A serine stands at the very start of a helix, its hydroxyl and backbone both offering hydrogen bonds. It marks one end of a site that continues across leucines and an isoleucine to a phenylalanine and an arginine. The target was an anti-sigma factor antagonist from Brumimicrobium, and the binder a three-helix miniprotein of 66 residues. Nothing here was measured: the structures and every effect on binding came from computer predictions.

The target sequence: MSFSTQLEIQSSICILFFSGTILTKEKVDETLAIVDHELENGQKKFIIDLKELKQINSSGLNLILRIFTHIRNKGGELFLINANKTVSELFKISKLNTVFNISADKQAAINQLNAPEA

The starting binder: NSDAEAEKAIDRIATIAAKRFVERFGDPEDEEEEIAEAKEMFRETLKFQGITSVEDARSFMAPFLQ

Predicted complex (target, then binder):
């Protein structure tokens, strides 16, 4: 099953829906272009929804980290939601759980993204 | 040239961790590509955490270095 990314924008929050299990260079470039385009348009608030991602390999983990870095470099924030047990364990094993903001669900991520910085 | 030596040592640590990670969790068909991606991932994670010493890098990656 090919990896794919769909974008939805909800109230100034960019939600990226990941699906599939196989990641190619073309798909990596396409996904980063989507993110970079929204960043150039001034979007600052991002969610990656991992509900349809059954498992992830090193290329997928690296893609999410690159997305995180691109967003942070432009002053934005990224939250991850809906990772299954297998994907969540890979975040822990790879130490990426110490980098990523992981939320219980979409509403929790939205609440955190919309919170004032204090 | 202690900065260059530290960078080489951290690079080796990231390489070892990447190989171990892919051995356990990677796609065997694309092993070399998976190792390269995991190594990049680990180097960027160390950078994000502000880890610049060999000792700290070994400690952070310890589960993969044994």
């Amino acid at each position: 099953m090919s990896f794919s990314t769909q974008l939805e924008i909800q109230s100034s929050i960019c939600i990226l829906f990941f699906s599939g299990t196989i990641l190619t260079k073309e798909k990596v470039d396409e996904t980063l272009a989507i993110v970079d385009h929204e960043l150039e348009n001034g979007q600052k608030k991002f969610i990656i929804d991992l509900k349809e991602l059954k498992q992830i390999n090193s290329s997928g983990l690296n893609l999410i980290l690159r997305i995180f870095t691109h967003i942070r470099n432009k002053g934005g924030e990224l939250f991850l939601i809906n990772a299954n047990k297998t994907v969540s364990e890979l975040f822990k094993i790879s130490k990426l759980n110490t980098v990523f903001n992981i939320s219980a669900d979409k509403q929790a991520a939205i609440n955190q993204l919309n919170a004032p910085e204090a | 040239n202690s900065d260059a030596e530290a960078e080489k040592a951290i690079d080796r640590i990231a390489t070892i961790a990447a190989k171990r990670f892919v051995e356990r969790f990677g796609d065997p068909e694309d092993e070399e590509e998976e190792i390269a991606e995991a190594k990049e991932m680990f180097r960027e994670t160390l950078k994000f955490q502000g880890i610049t010493s060999v000792e700290d890098a070994r400690s952070f990656m310890a589960p993969f270095l044994q």

The binder's second helix ran along the site, from that serine, S58, to the target's F68 and R72, while its first and third helices brought phenylalanines to the target's L90, I93 and K95. Each design was made by replacing binder residues in the reference, the best design up to that point, and was then compared with it.

We begin with F21Y, E34D, F60V and P63F together. F21 had rested against the target's L61, L90, I93 and S94, E34 had hydrogen-bonded to its N57 and S58, and F60 had lain against its K95, which P63 grazed. This design was a far poorer predicted binder. No reliable placement emerged, so although a hydroxyl among leucines or a shortened acid could have hurt, the blame could not be assigned.

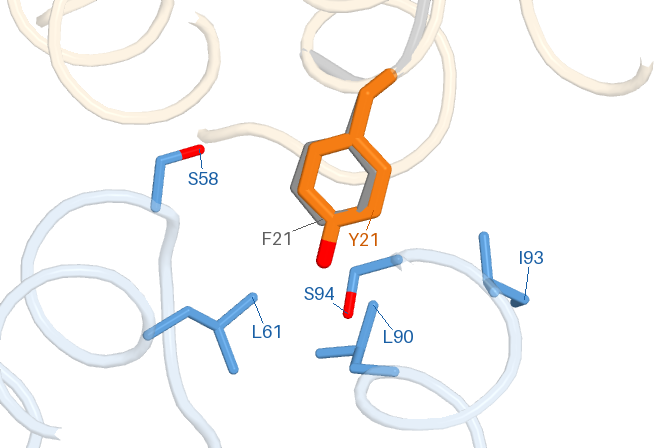
F21Y overlaid on the earlier pose near S58, L61, L90, I93 and S94, with the old side chain gray, the new one orange and target residues blue. In every panel, a dashed line is a polar contact in that particular model; the description keeps to bonds found in a majority of the models.

Q49A removed a second-helix amide that had hydrogen-bonded to the target's T98, including its backbone. The modelled interaction got weaker. The binder's position became uncertain, which suggested that a long polar side chain helped locate this end of the helix.

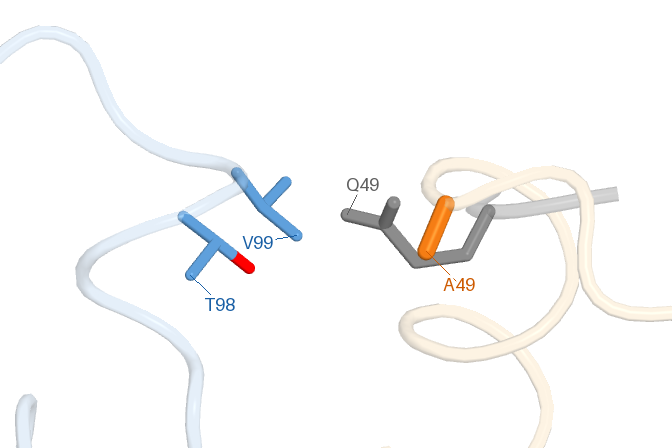
Q49A beside the target's T98 and V99.

E44Q neutralized a glutamate that had only brushed the target's L65. Predicted binding hardly moved, and the reference stayed. The glutamine settled against L65, but that closer contact apparently counted for little.

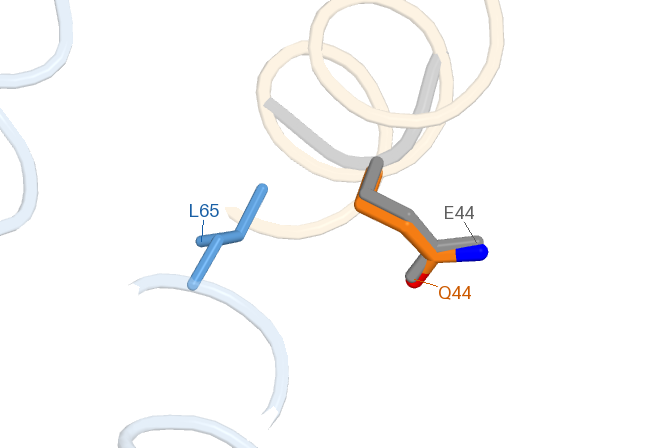
E44Q beside the target's L65.

E34L and M41L came as a pair. E34 had supplied the hydrogen bonds at the target's N57 and S58, and M41 had reached among its L61, S94 and L96. The modelled interaction became much weaker. The complex had no dependable arrangement. Leucine cannot hydrogen-bond through its side chain and is shorter and more branched than methionine, so either replacement might have been responsible.

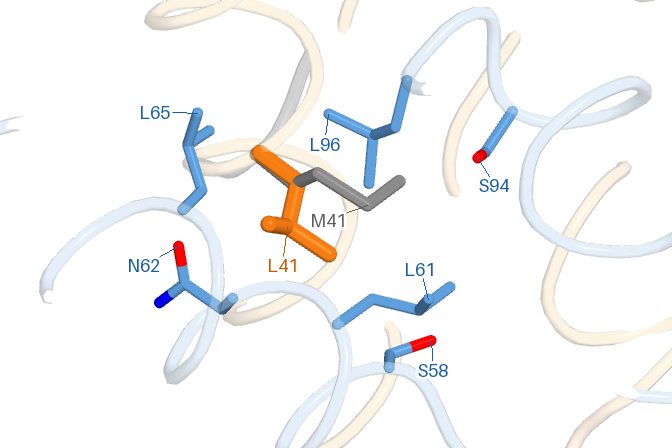
M41L overlaid on the earlier pose among the target's S58, L61, N62, L65, S94 and L96.

Another design combined E37N, E40H, F48E and P63Q. E37 had lain against the target's S58 and S59 and hydrogen-bonded to N62, and F48 had contacted F68, R72 and V99. E40 and P63 had just skimmed the target's N62 and K95. It was about as good a predicted binder as the reference and was not kept. The binder's N37 now hydrogen-bonded to S59, H40 to N62 and Q63 to the backbone of I93, while E48 formed a salt bridge with R72. New polar contacts did not add up to a gain, perhaps because each must first give up bonds to water.

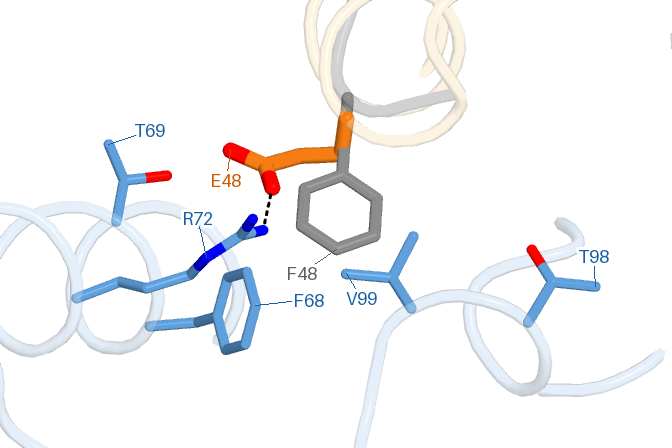
F48E with the target's F68, T69, R72, T98 and V99.

E37A, on its own, cut that same glutamate back to a methyl group, giving up its hydrogen bond to the target's N62. The modelled interaction got far stronger, and this design became the reference. Alanine kept the contact with the target's S58 and S59, and the binder's E34 gained a hydrogen bond to the backbone of S59. E40 also now bonded to N62. A small, helix-favoring residue probably let its neighbors seat better.

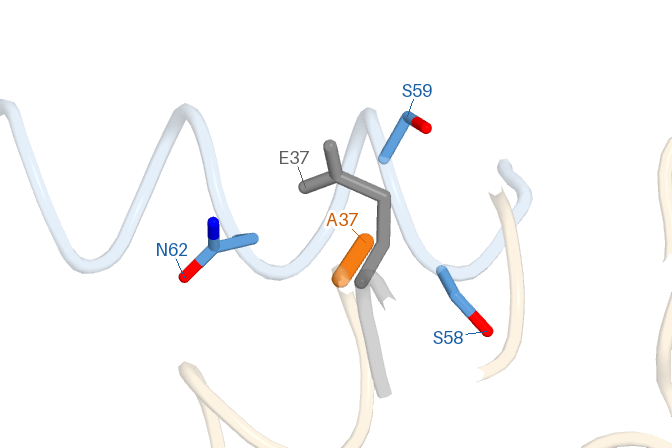
E37A facing the target's S58, S59 and N62.

F25Y and E40M were then tried together. F25 had covered the target's L90 and I93, and E40 had held that bond to N62. The result was a poorer predicted binder. Tyrosine kept the ring's contacts, whereas methionine scarcely reached N62. The lost hydrogen bond was the likelier cause, though this pair alone could not show it.

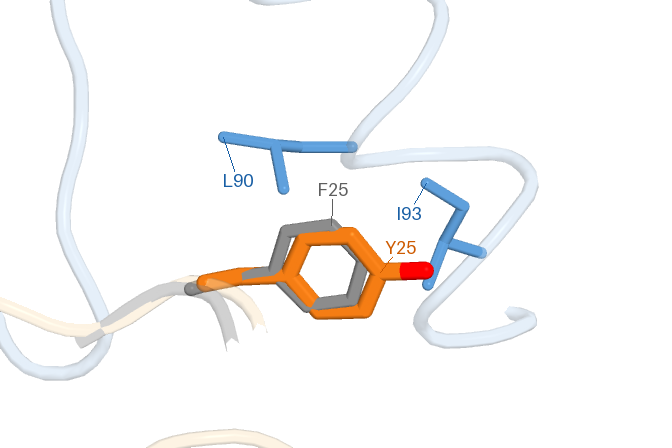
F25Y against the target's L90 and I93.

V22T and A38V altered positions in the first and second helices that had each lightly touched the target's S58. The modelled interaction weakened sharply. No trustworthy pose remained to inspect. Valine may have crowded a space suited to alanine, or threonine may have unsettled the binder's own packing.

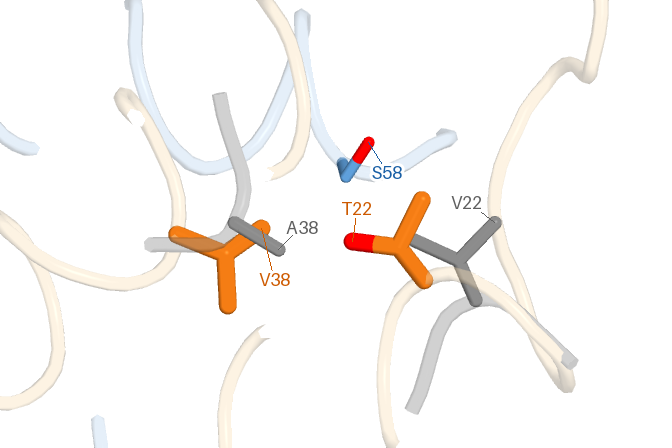
A38V and V22T near the target's S58.

D27S, E40D, E44T and Q49K arrived in one design. D27, in a loop, had grazed the target's L23, E40 had bonded to N62, E44 by now rested on L65, and Q49 had bonded to T98. This was a better predicted binder, and all four replacements passed into the reference. The binder's S27 made no lasting contact, D40 and T44 kept their predecessors' partners, and K49 retained the bond to T98's backbone. With so little changed, the contacts did not explain the gain.

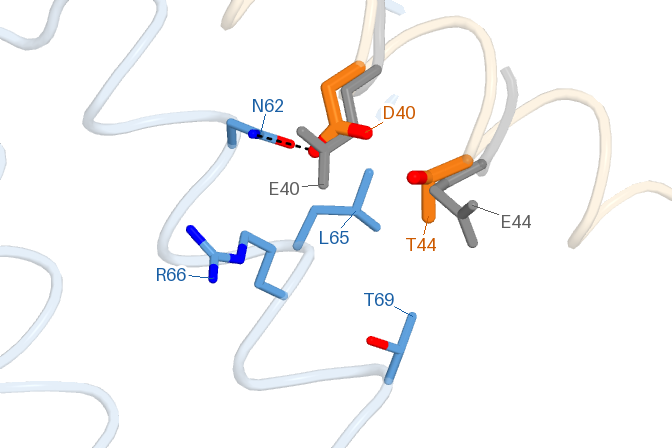
E40D and E44T with the target's N62, L65, R66 and T69.

D40N turned the aspartate bonded to the target's N62 into an amide of nearly the same shape. The modelled interaction got weaker. Asparagine preserved both the contact and the hydrogen bond, so the charge may have mattered, possibly because a carboxylate is the stronger acceptor or because the target's R66 lay nearby.

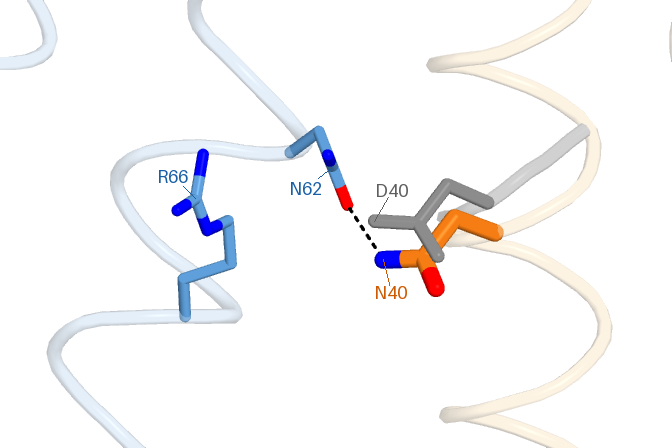
D40N near the target's N62 and R66.

F21W enlarged the ring that sat against the target's L61, L90, I93 and S94. The modelled interaction was essentially unchanged, and phenylalanine stayed. Tryptophan lost L61 and the binder's M41 lost S94, while the binder's F64 picked up S94 and K95. The extra bulk seemed only to redistribute the packing.

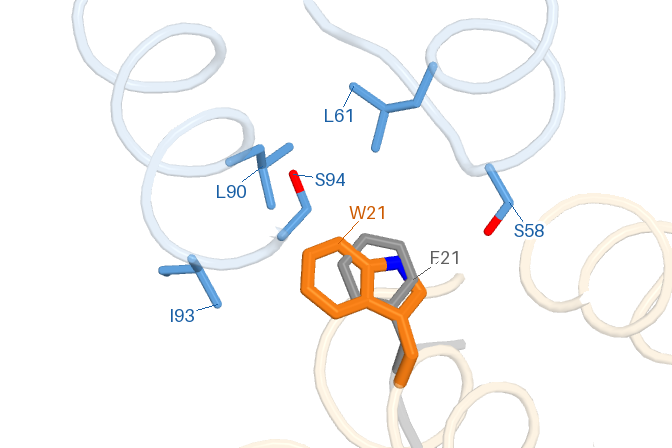
F21W among the target's S58, L61, L90, I93 and S94.

V22H, F25W, D40L and F42L followed as a set. V22 had brushed the target's S58, F25 had covered L90 and I93, D40 had bonded to N62, and F42 had leaned on S94. A much poorer predicted binder came out. W25 kept its partners, but H22 and L42 had no regular contact and L40 could only lie against N62. The binder's E34 also lost a bond to S58, M41 left L65 and K49 let go of T98. The losses spanned the second helix, with no single replacement clearly at fault.

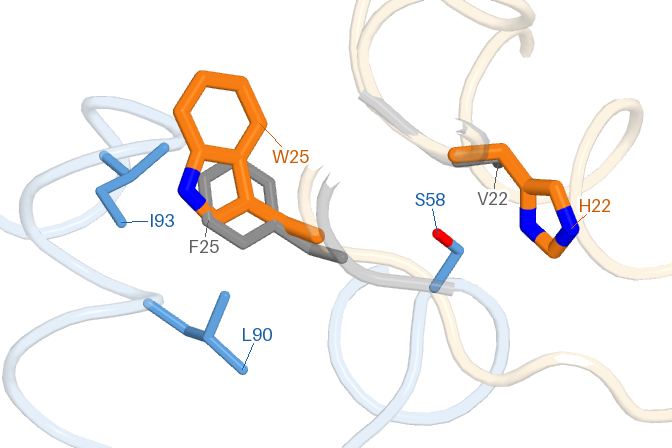
F25W and V22H with the target's S58, L90 and I93.

E34Q removed the charge from the glutamate that hydrogen-bonded to the target's N57, S58 and S59. The modelled interaction weakened. Only a backbone hydrogen bond with S58 survived at this position, and the binder's D40 loosened against N62. The first turn of a helix exposes backbone NH groups and carries partial positive charge, which probably suited a carboxylate better than an amide.

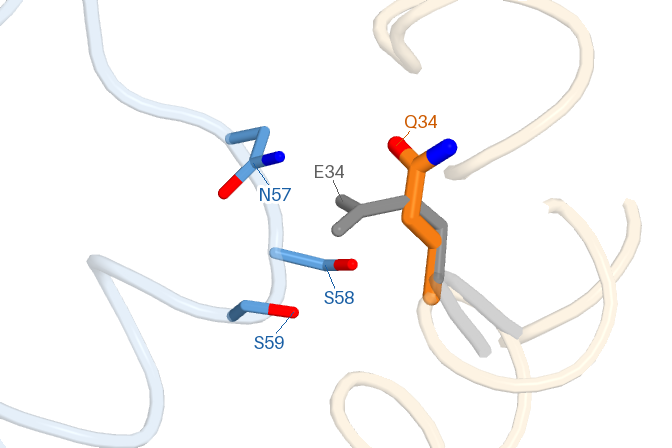
E34Q at the target's N57, S58 and S59.

E34Q appeared again with V22A, F25Y and F64W. Besides the glutamate's network, these involved V22's light touch on the target's S58, F25's contact with L90 and I93, and F64's with I93. This design was a poorer predicted binder. Q34 kept most of the hydrogen bonds this time, and the other new residues kept their partners, but the binder's F21 lost I93, M41 lost N62 and K49 lost T98. That was consistent with a need for charge at position 34, without isolating it.

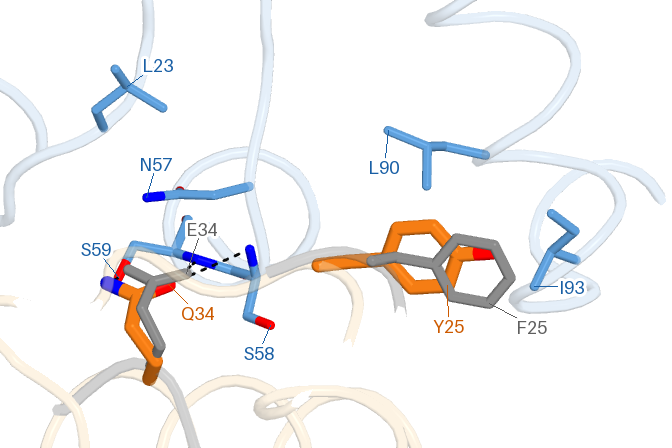
E34Q and F25Y with the target's L23, N57, S58, S59, L90 and I93.

E33L changed a second-helix glutamate that had made no consistent contact with the target. The design was neither a better nor a poorer predicted binder, and it was set aside. Leucine merely grazed the target's S59, presumably too far out on the rim to bury much surface.

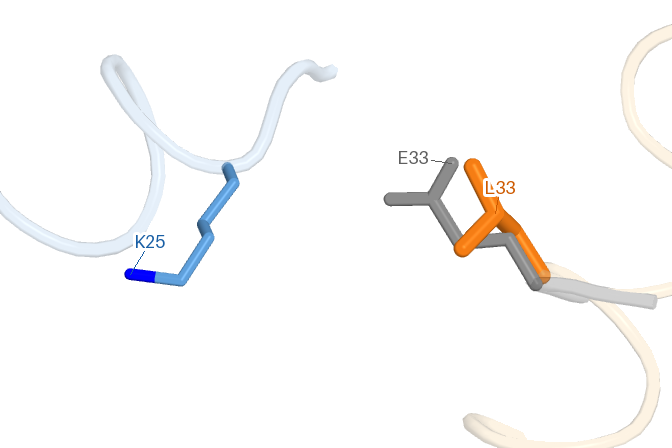
E33L near the target's K25.

F25Y was next made alone, adding a hydroxyl to the ring over the target's L90 and I93. The modelled interaction got stronger, and tyrosine joined the reference. Its contacts were the same as phenylalanine's and did not account for the gain. The result did suggest that the earlier designs containing F25Y had suffered from their other replacements, although they had been built on different references.

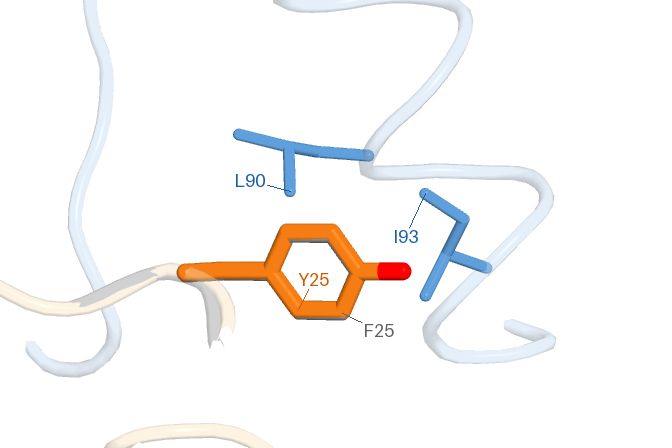
The single replacement F25Y beside the target's L90 and I93.

F48L and P63E were paired. F48 had contacted the target's F68, R72 and V99, and P63, in the third helix, had barely reached K95. The pair gave a better predicted binder and was carried forward. L48 lay against the target's F68 and T69, while E63 formed a salt bridge with K95. The charge pair, relief from a proline in a helix, or leucine's fit could each have contributed.

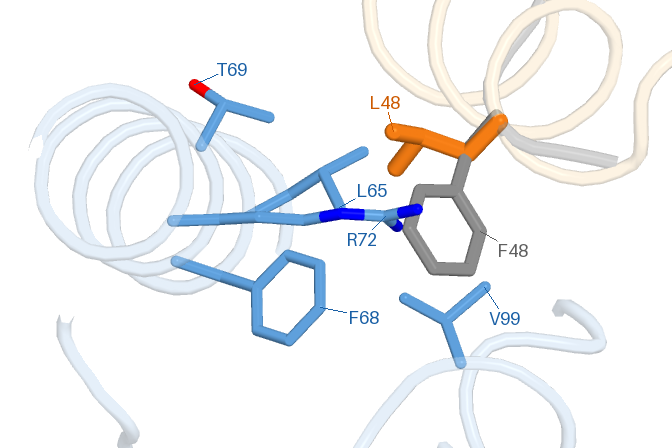
F48L with the target's L65, F68, T69, R72 and V99.

P28G, A37D, L48F and K49A were made together. P28 had sat in a loop without steady contact, A37 against the target's S58 and S59, L48 against F68 and T69, and K49 had bonded to T98's backbone. The modelled interaction became far weaker. G28 and A49 held nothing, although F48 spread onto L65 and V99. D37 hydrogen-bonded to S59, while the binder's E34 lost its bonds to N57 and S58. A second acid may have displaced E34, echoing the benefit of E37A, but the loss at position 49 could also have mattered.

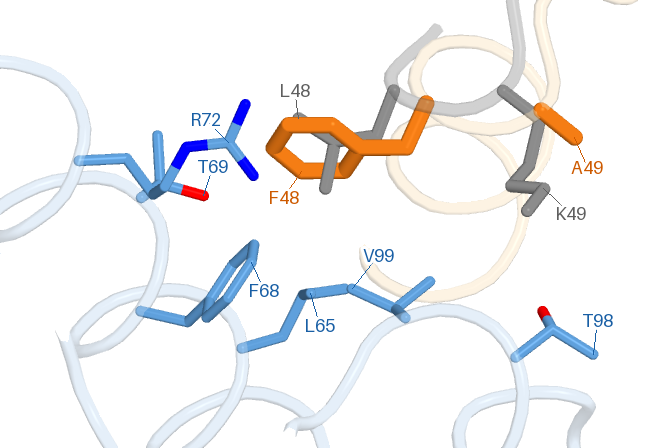
L48F and K49A with the target's L65, F68, T69, R72, T98 and V99.

T45L and D56A changed a threonine that had skimmed the target's L65, K95, L96 and V99, and an aspartate with no regular contact. The modelled interaction stayed about level, so the reference stood. L45 nestled against K95, L96 and V99, and A56 remained uninvolved, but the binder's M41 lost L65 and K49 lost its bond to T98. Gains and losses may have cancelled.

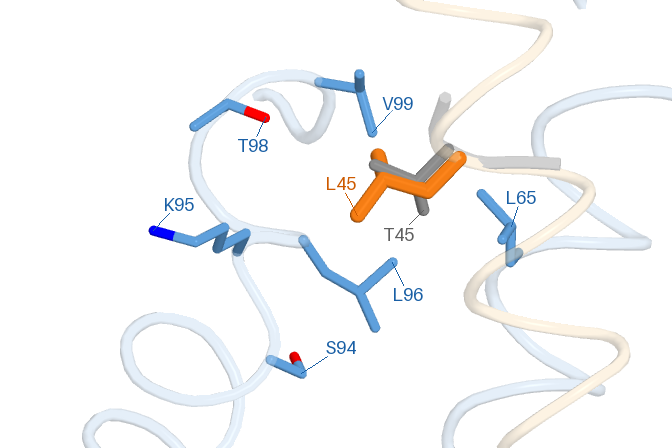
T45L among the target's L65, S94, K95, L96, T98 and V99.

The best design overall was therefore the one that had gained F48L and P63E, on top of F25Y, D27S, E37A, E40D, E44T and Q49K. It was a far better predicted binder than the start, with a confidently modelled interface.

Its sequence: NSDAEAEKAIDRIATIAAKRFVERYGSPEDEEEEIAAAKDMFRTTLKLKGITSVEDARSFMAEFLQ

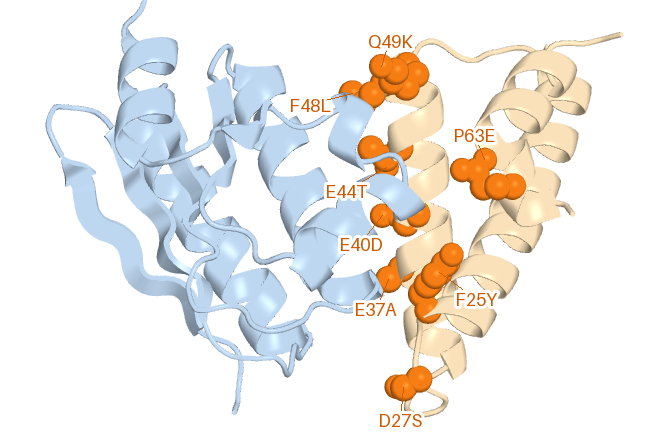
The final complex, with the target pale blue, the binder pale orange and side chains that differ from the start as orange spheres.

So what did this target want? At its N57, S58 and S59, the predictions favored a glutamate at binder position 34, with a small alanine at 37. They favored an acid at 40 for the target's N62, and a long hydrogen-bond donor at 49 for the backbone of T98. Between these polar anchors, the binder's F21, Y25, M41 and F64 covered the hydrophobic surface formed by the target's L61, L65, L90, I93 and L96, with F42 against S94 and T44 against L65. Leucine at 48 facing the target's F68 and glutamate at 63 facing its K95 were favored as a pair, with the binder's F60 also lying against that lysine.

The predictions argued against neutralizing positions 34 or 40, putting an acid at 37, or trimming 49 to alanine. Designs that altered 22 along with 38, or 41 along with 34, fared much worse, though those replacements were never separated. Tryptophan at 21 and leucine at 33 brought no predicted gain, and neither did leucine at 45 in the one pairing tried.